Side-chain changes in a nanobody designed against a secreted protein

A lysine on one of the target's helices, faced by two aspartates and an arginine of the starting nanobody, is the most distinctive residue of this site. The target is a secreted protein, or possibly one domain of it, and the binder is a 119-residue nanobody (VHH).

Target sequence: MKNWLLAVGLLAIGGQALAAAKPCEELKSEIDAKLKAKGVSGYSLEVVDKGAAGSAKVVGTCDGGRKEIVYSRK

Starting binder: QVQLQESGGGLVQAGGSLRLSCAASGILLALYDLAWYRQTPGKQRERIAIIKDDDSIEYVDSVKGRFTISRDDAKNTMYLQMNSLIPEDTAVYYCNLHNPYAPGGPEFWGRGTQVTVSS

Backbone model:
């Protein structure tokens, strides 16, 4: 059972899974660059454990889905 | 939270035009792929146009050349300009948002606006 779960986990790497597997600081930099390119300012981005966002808005998932990037206005 | 409000639907004669709007609150459209879907009774909801967060655009063949999707991230709104309407365009039109940075996260849908094209 463990060997099958590990193998299935590795085989689940696709386009969406690759995005979620990205290191959180790399994804955070990508999101920050996108917002700046679109002229958005007055925000902060924070990496949190999955489900720890509180009232903040989740705008990304990273580290295999274990962590989230949250957006808040300053 | 997140609220999506479609507007601009209604009754129009064949050959006419309508402009649909989808105004968002509680969400930043800038990070989202934005799409218009439509649904007729008894059929599956069909995506007819998408504008991605990098501004690339795709249309289905049945609307290409007649419909134009656009986004105004500063106004937090997307649009669908519908020209040369035909009765087959009669449907409920929905706006849709998908975040490409959070696959498996929530999609957001508007409540829909009716477009009716009479001959």
């Amino acid at each position: 059972m463990k060997n099958w779960l590990l193998a299935v986990g590795l085989l689940a790497i696709g386009g969406q899974a690759l995005a979620a597997a990205k290191p959180c600081e790399e994804l955070k930099s990508e999101i920050d660059a996108k917002l700046k390119a679109k002229g958005v300012s007055g925000y902060s981005l924070e990496v949190v454990d999955k489900g720890a966002a509180g009232s903040a808005k989740v705008v990304g998932t990273c580290d295999g889905g274990r962590k989230e990037i949250v957006y808040s206005r300053k | 939270q997140v609220q999506l409000q479609e507007s601009g639907g209604g009754l129009v004669q064949a050959g006419g035009s309508l402009r649909l709007s989808c105004a968002a609150s509680g969400i930043l459209l800038a990070l989202y792929d934005l799409a218009w879907y439509r649904q007729t009774p008894g059929k599956q909801r069909e995506r007819i146009a998408i504008i991605k967060d990098d501004d690339s655009i795709e249309y289905v063949d049945s609307v290409k050349g007649r419909f134009t999707i656009s986004r105004d991230d500063a106004k937090n709104t997307m649009y669908l300009q519908m020209n040369s309407l035909i009765p087959e365009d009669t449907a409920v039109y929905y706006c849709n948002l998908h975040n490409p940075y959070a696959p498996g996260g929530p999609e957001f849908w508007g409540r829909g606006t009716q477009v009716t094209v009479s001959s």

All structures and outcomes here are computed, not measured, with each effect inferred by comparing predicted interfaces. Numbering runs sequentially along each chain and follows no antibody scheme. Each round alters the template, meaning the best design so far, and every change is in the binder.

The lysine is target K38. It shares a helical face with target L27, E30, I31, K34 and L35, beside strands carrying K57 to T61 and Y71. The binder initially meets this surface with all three CDR loops, while its framework places D73 in a salt bridge with target K38 and the like-charged R71 nearby.

Round 1 makes L28V in CDR1, which is predicted to stabilize the complex. Valine packs against target Y71 as leucine did, and binder D55 gains a salt bridge to target K38. The shorter, branched side chain may let the loops settle more closely against the target. This design becomes the template.

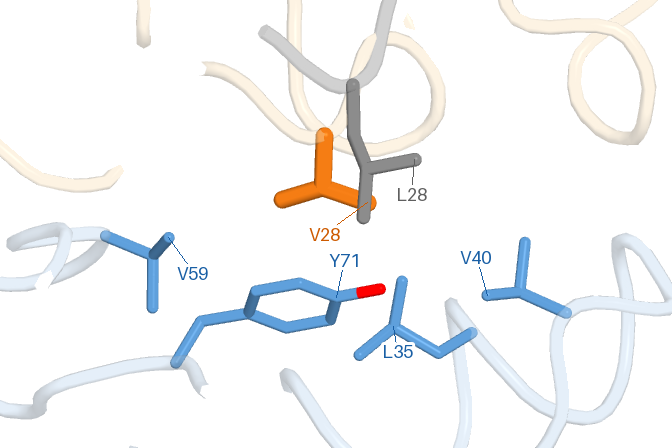
L28V near target L35, V40, V59 and Y71, with the old side chain in gray, the new one in orange and target residues in blue. Dashes in these pictures mark polar contacts in a single prediction; the text goes by what most predictions agree on, which may be fewer bonds.

Round 2 combines I27T in CDR1 with D53Y in CDR2, and the pair is predicted to destabilize the complex severely. No reliable binding pose emerges. Binder I27 only grazed target K57, whereas D53 formed a salt bridge with target K34 and a backbone hydrogen bond with K38. A bulky ring may fit poorly between these lysines, although the two changes cannot be separated.

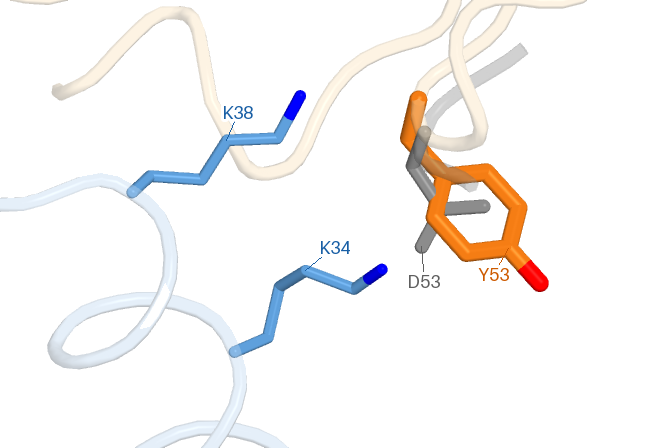
D53Y beside target K34 and K38.

In round 3, L31E in CDR1 is predicted to be strongly destabilizing. The leucine sat among target I31, K34, L35 and V59, and with glutamate the model cannot place the binder with confidence. Burying a carboxylate in this largely nonpolar patch probably costs more than the nearby lysine can repay.

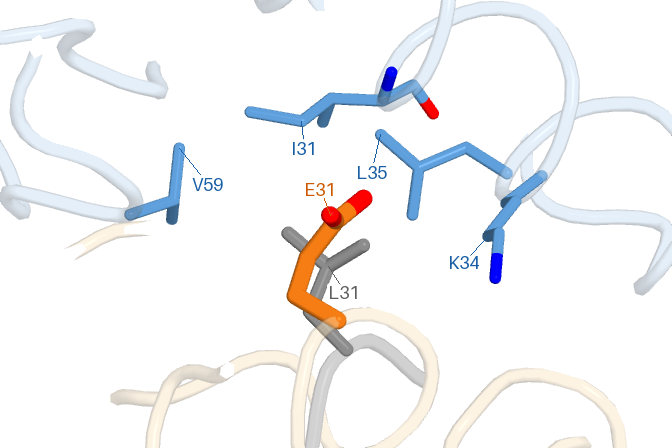
L31E among target I31, K34, L35 and V59.

Round 4 pairs I27D with V28F and is predicted to destabilize the complex. Aspartate turns a glancing contact with target K57 into packing and a salt bridge, while phenylalanine reaches target L35 as well as Y71. The added contacts do not explain the loss, and neither change can be blamed alone.

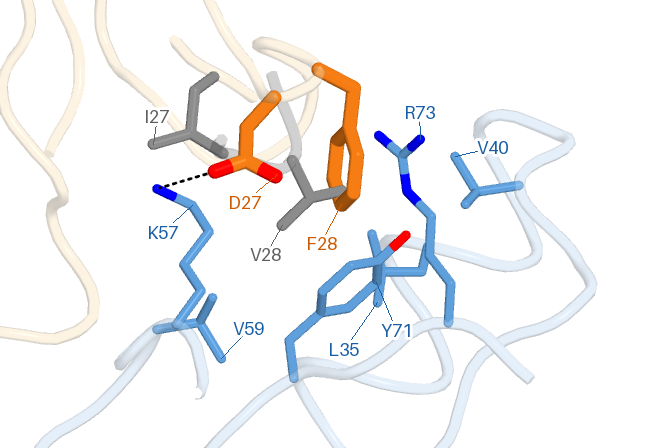
V28F and I27D with target L35, K57, V59 and Y71.

D54G in CDR2, the change in round 5, is also predicted to destabilize the complex. Both aspartate and glycine only brush target K34, but neighboring binder D53 loses its backbone hydrogen bond to target K38. The aspartate may help shape the loop, a role that flexible glycine would fill poorly.

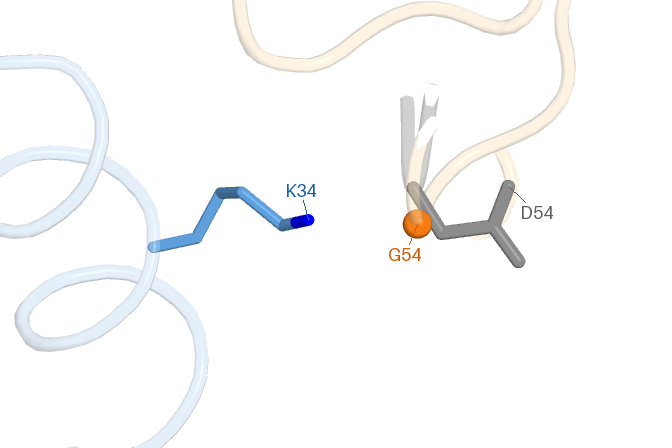
D54G near target K34.

Round 6 introduces D54Q and, in CDR3, Y101I, with a large predicted destabilization. Tyrosine lay against target L27, E30 and I31 and made a backbone-to-backbone hydrogen bond with T61. Isoleucine instead meets target K34, glutamine skims target A37, and the whole binder shifts. Target K38 loses its contact with binder A30, its hydrogen bond with D53 and its salt bridge with D55. A new bridge from D53 to that lysine, and new packing of binder V28 on target K57 and V59, apparently fail to compensate.

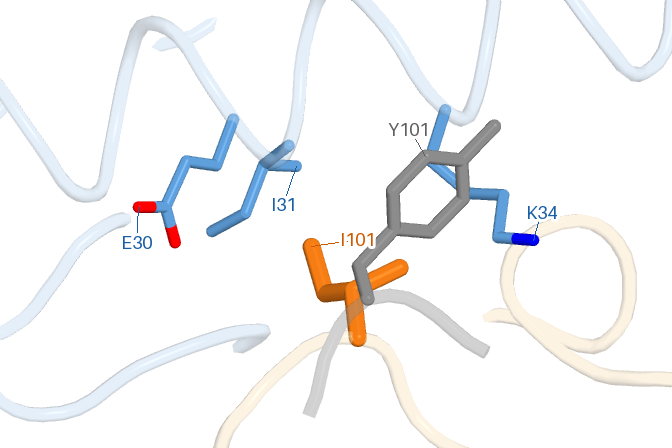
Y101I near target E30, I31 and K34, with the old binder laid onto the new pose.

Round 7 makes A30L in CDR1 and D55F in CDR2, which together are predicted to destabilize the complex greatly. Both original residues engaged target K38, alanine by packing and aspartate by a salt bridge, and the variant has no dependable pose. Crowding the lysine and removing one of its charge partners are both plausible causes.

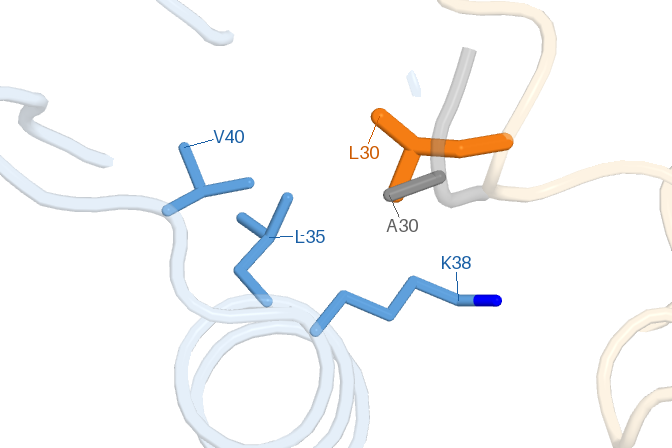
A30L near target L35, K38 and V40.

For D54M in round 8, the prediction is marked destabilization. Methionine makes as little contact with target K34 as aspartate did, and the backbone hydrogen bond from binder D53 to target K38 again disappears. All three designs that replace D54 lose this bond, suggesting that the aspartate supports the interface indirectly.

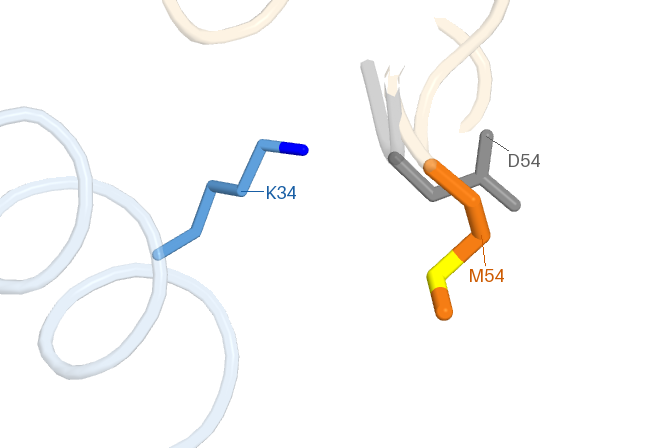
D54M near target K34.

Round 9 joins V28Y to the CDR3 change N99D, and the pair is predicted to be highly destabilizing. The model finds no convincing pose. Valine rested on target Y71, and asparagine was hydrogen-bonded to the backbone of target V59. Tyrosine may be too large, or aspartate may fail because it cannot donate a hydrogen bond as an amide can.

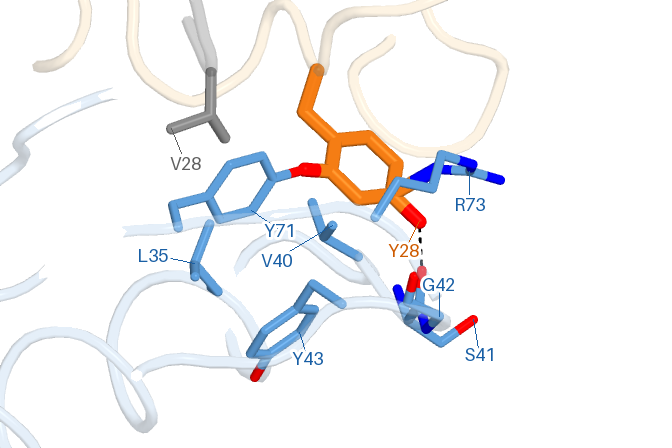
V28Y near target L35, V40, Y43 and Y71.

In round 10, Y101D alone is predicted to destabilize the complex substantially. Aspartate keeps the backbone bond to target T61 and the contact with L27, and even adds a salt bridge to K34, but it no longer packs against target E30 or I31. The ring's broad coverage of the helix seems to be worth more than an extra ion pair.

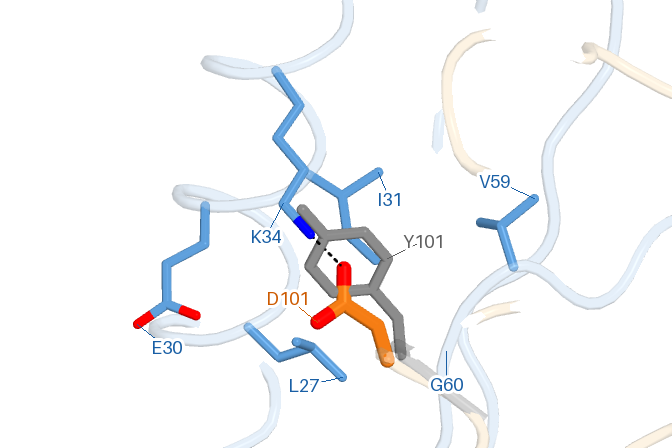
Y101D with target L27, E30, I31 and K34.

Round 11 makes I27S and L31T, for which a large destabilization is predicted. Serine, like isoleucine, scarcely reaches target K57. Threonine retains only target L35 from the leucine's partners, giving up I31, K34 and V59, while binder V28 also comes to touch L35. An underfilled hydrophobic patch is the likelier cause, though this round does not isolate it.

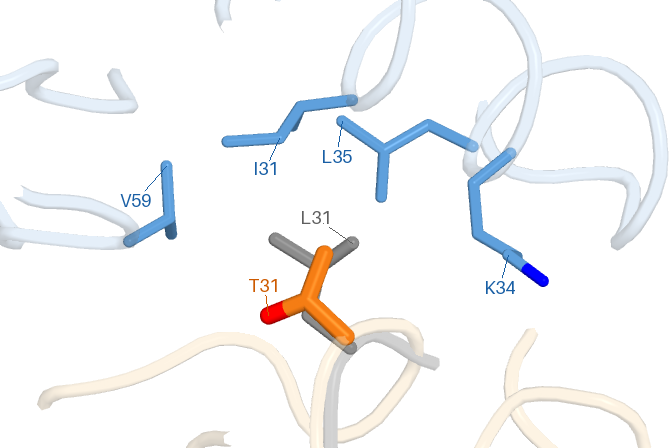
L31T with target I31, K34, L35 and V59.

V28A, in round 12, is predicted to destabilize the complex. Alanine still touches target Y71 but offers less nonpolar surface. With both leucine and alanine faring worse than valine, this position appears to favor an intermediate size.

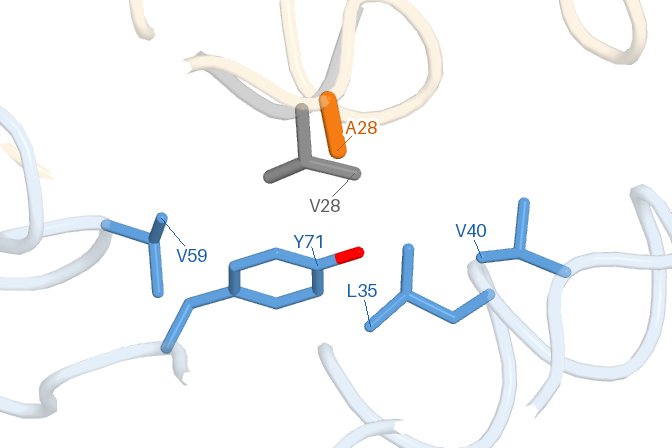
V28A near target L35, V40, V59 and Y71.

Round 13 combines L31Y and Y101F and is predicted to destabilize the complex sharply. No trustworthy pose remains to show what becomes of either residue's packing around target I31. Phenylalanine preserves the ring at binder position 101, so the larger, hydroxyl-bearing side chain at 31 is the more likely culprit, but the lost hydroxyl at 101 could also matter.

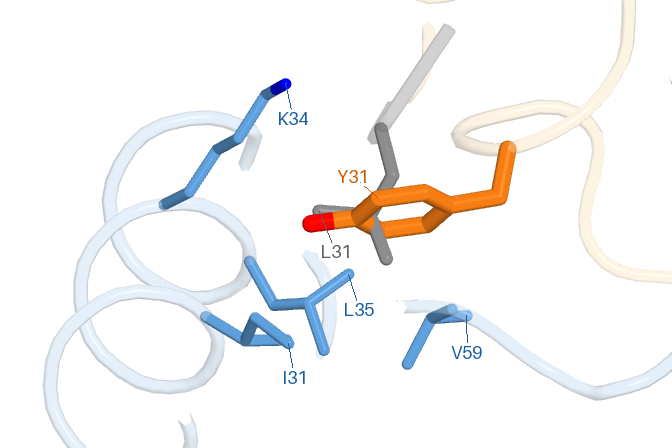
L31Y with target I31, K34, L35 and V59.

Round 14 makes D53N together with H98I in CDR3, and the pair is predicted to stabilize the complex. Asparagine gives up the salt bridge to target K34 but packs against that lysine and forms backbone hydrogen bonds with both K34 and K38. Neither histidine nor isoleucine at binder position 98 contacts the target consistently. The amide may suit this spot better than a charge, or isoleucine may help organize CDR3. Both changes enter the template.

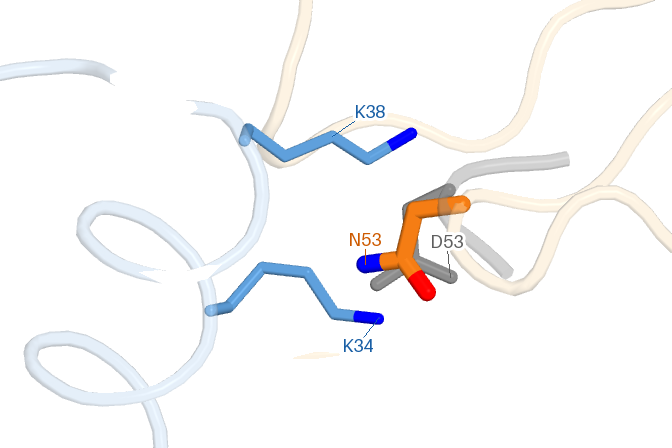
D53N beside target K34 and K38.

In round 15, E107Q in CDR3 is predicted to leave stability essentially unchanged. Neither side chain has a lasting contact with the target, so the charge seems to matter little, and a new contact between binder A102 and target T61 brings no evident benefit. The template keeps E107.

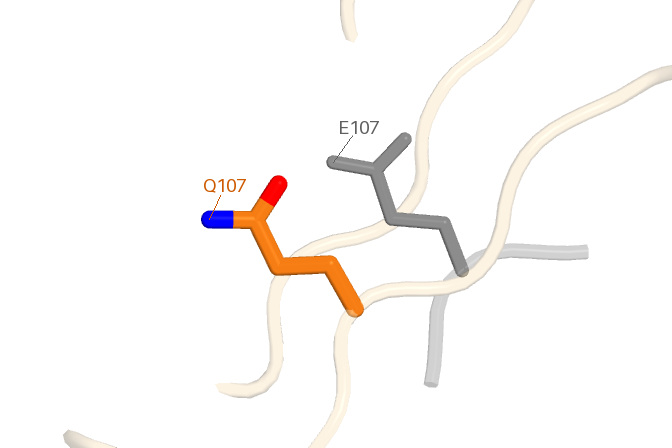
E107Q, with no target residue close enough to be drawn.

Y32M in CDR1, the change in round 16, is likewise predicted to be neutral. Neither residue engages the target steadily. Binder V28 gains packing with target V59, and binder A102 with target T61, without an overall advantage, so Y32 stays.

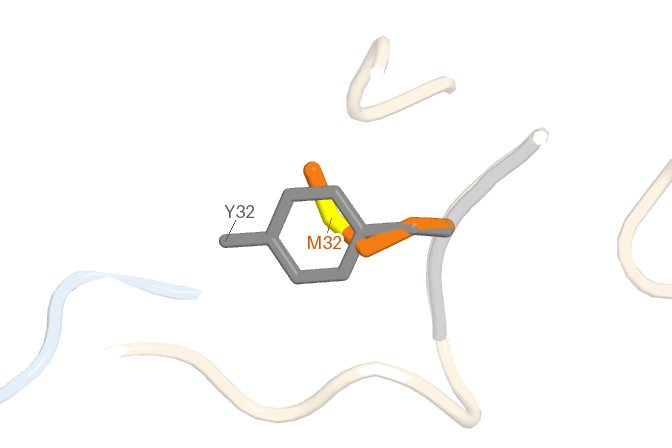
Y32M, with no target residue near enough to appear.

Round 17 makes N53L, which is predicted to destabilize the complex considerably. The backbone hydrogen bonds to target K34 and K38 vanish, and leucine makes only faint contact with either. Because leucine is close to asparagine in size, the result points to a need for polarity here, consistent with the earlier aspartate also holding this contact.

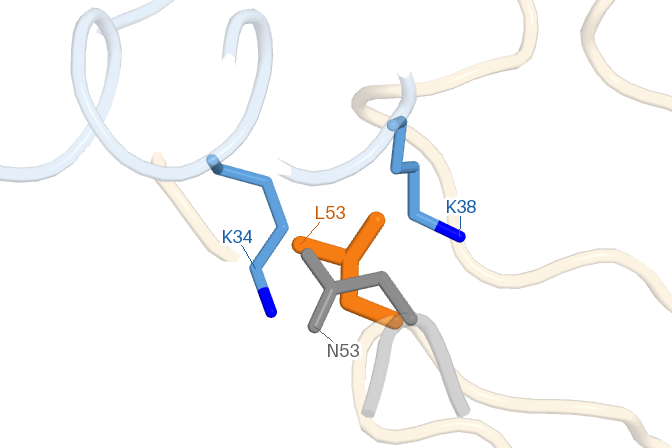
N53L beside target K34 and K38.

Round 18 pairs A30P with A102R in CDR3 and is predicted to stabilize the complex. Proline keeps the packing against target K38 and may stiffen CDR1. Arginine extends a contact with target G60 alone to one along V58, V59 and G60, as its long side chain allows, and binder V28 now also meets target V59. The credit cannot be divided, and both changes join the template.

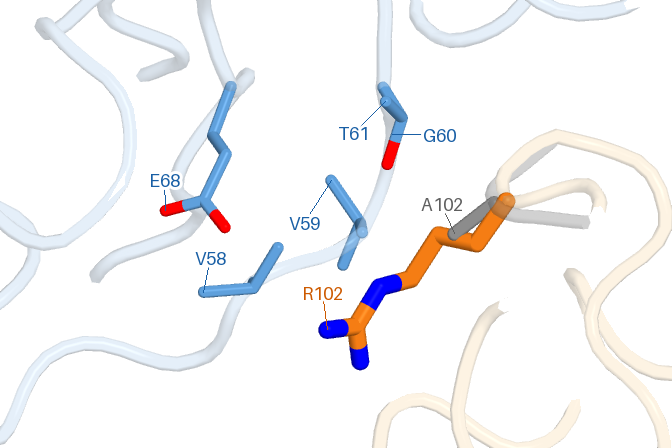
A102R with target V58, V59, G60, T61 and E68.

In round 19, L31F and the CDR3 change P103L are together predicted to be strongly destabilizing. Phenylalanine keeps target I31, L35 and V59 but trades K34 for Y71. Leucine leaves the proline's partner, target A19, for Q16, A20 and T61, with a backbone hydrogen bond to T61, and binder N99 and R102 gain backbone bonds to target Q16. However, binder V28 loses target V59, and binder N53 loses its packing on target K34 and its bond to K38. The bulkier residues may draw the binder off the helix, though either could be responsible.

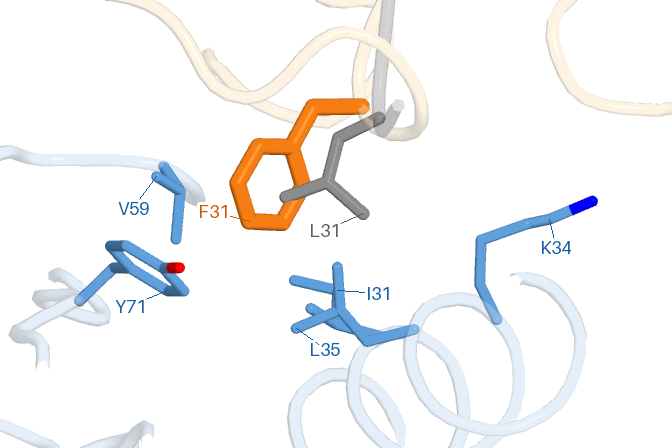
L31F with target I31, K34, L35, V59 and Y71.

The best design overall is that of round 18, carrying L28V, A30P, D53N, H98I and A102R. It is predicted to form a far more stable complex than the starting binder, with a confidently modelled interface.

Final binder: QVQLQESGGGLVQAGGSLRLSCAASGIVLPLYDLAWYRQTPGKQRERIAIIKNDDSIEYVDSVKGRFTISRDDAKNTMYLQMNSLIPEDTAVYYCNLINPYRPGGPEFWGRGTQVTVSS

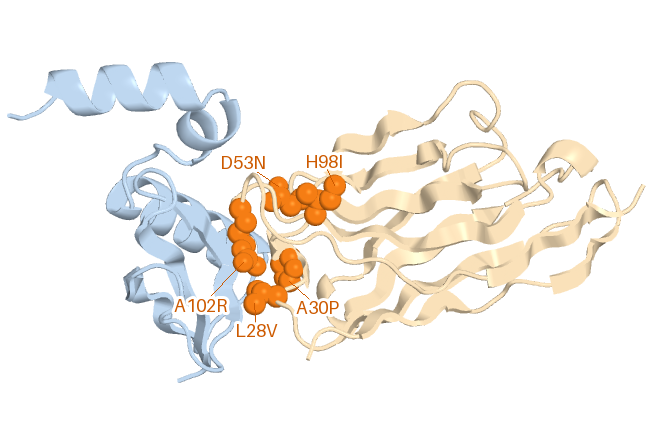
The whole final complex, with the target in pale blue, the binder in pale orange and side chains that differ from the start as orange spheres.

The predictions favor a binder that fills this target's nonpolar patch precisely and surrounds its helical lysines with compact polar groups. At the center, they favor leucine at binder position 31 against target I31, K34, L35 and V59, flanked by valine at 28 against target V59 and Y71 and by the ring of binder Y101 against target L27 and I31. Around target K34 and K38, they favor a small polar residue at binder position 53, with asparagine in the best design, and a supporting aspartate at 54. Binder D55 and D73 provide salt bridges to target K38, and a compact residue at 30 packs against it. Along the target strand, the favored design keeps hydrogen bonds from binder N99 to the V59 backbone and from the Y101 backbone to T61, with R102 lying over target V58 to G60 and P103 against target A19.

The predictions argue against a negative charge at binder position 31 or 101, a hydrophobic side chain at 53, replacing D54, and trimming 28 to alanine. Aromatic rings at 28 or 31 and threonine at 31 also fare poorly, though they appear only alongside other changes. Extra contacts and salt bridges are not favored when they come at the expense of the central packing or the hydrogen bond to target K38.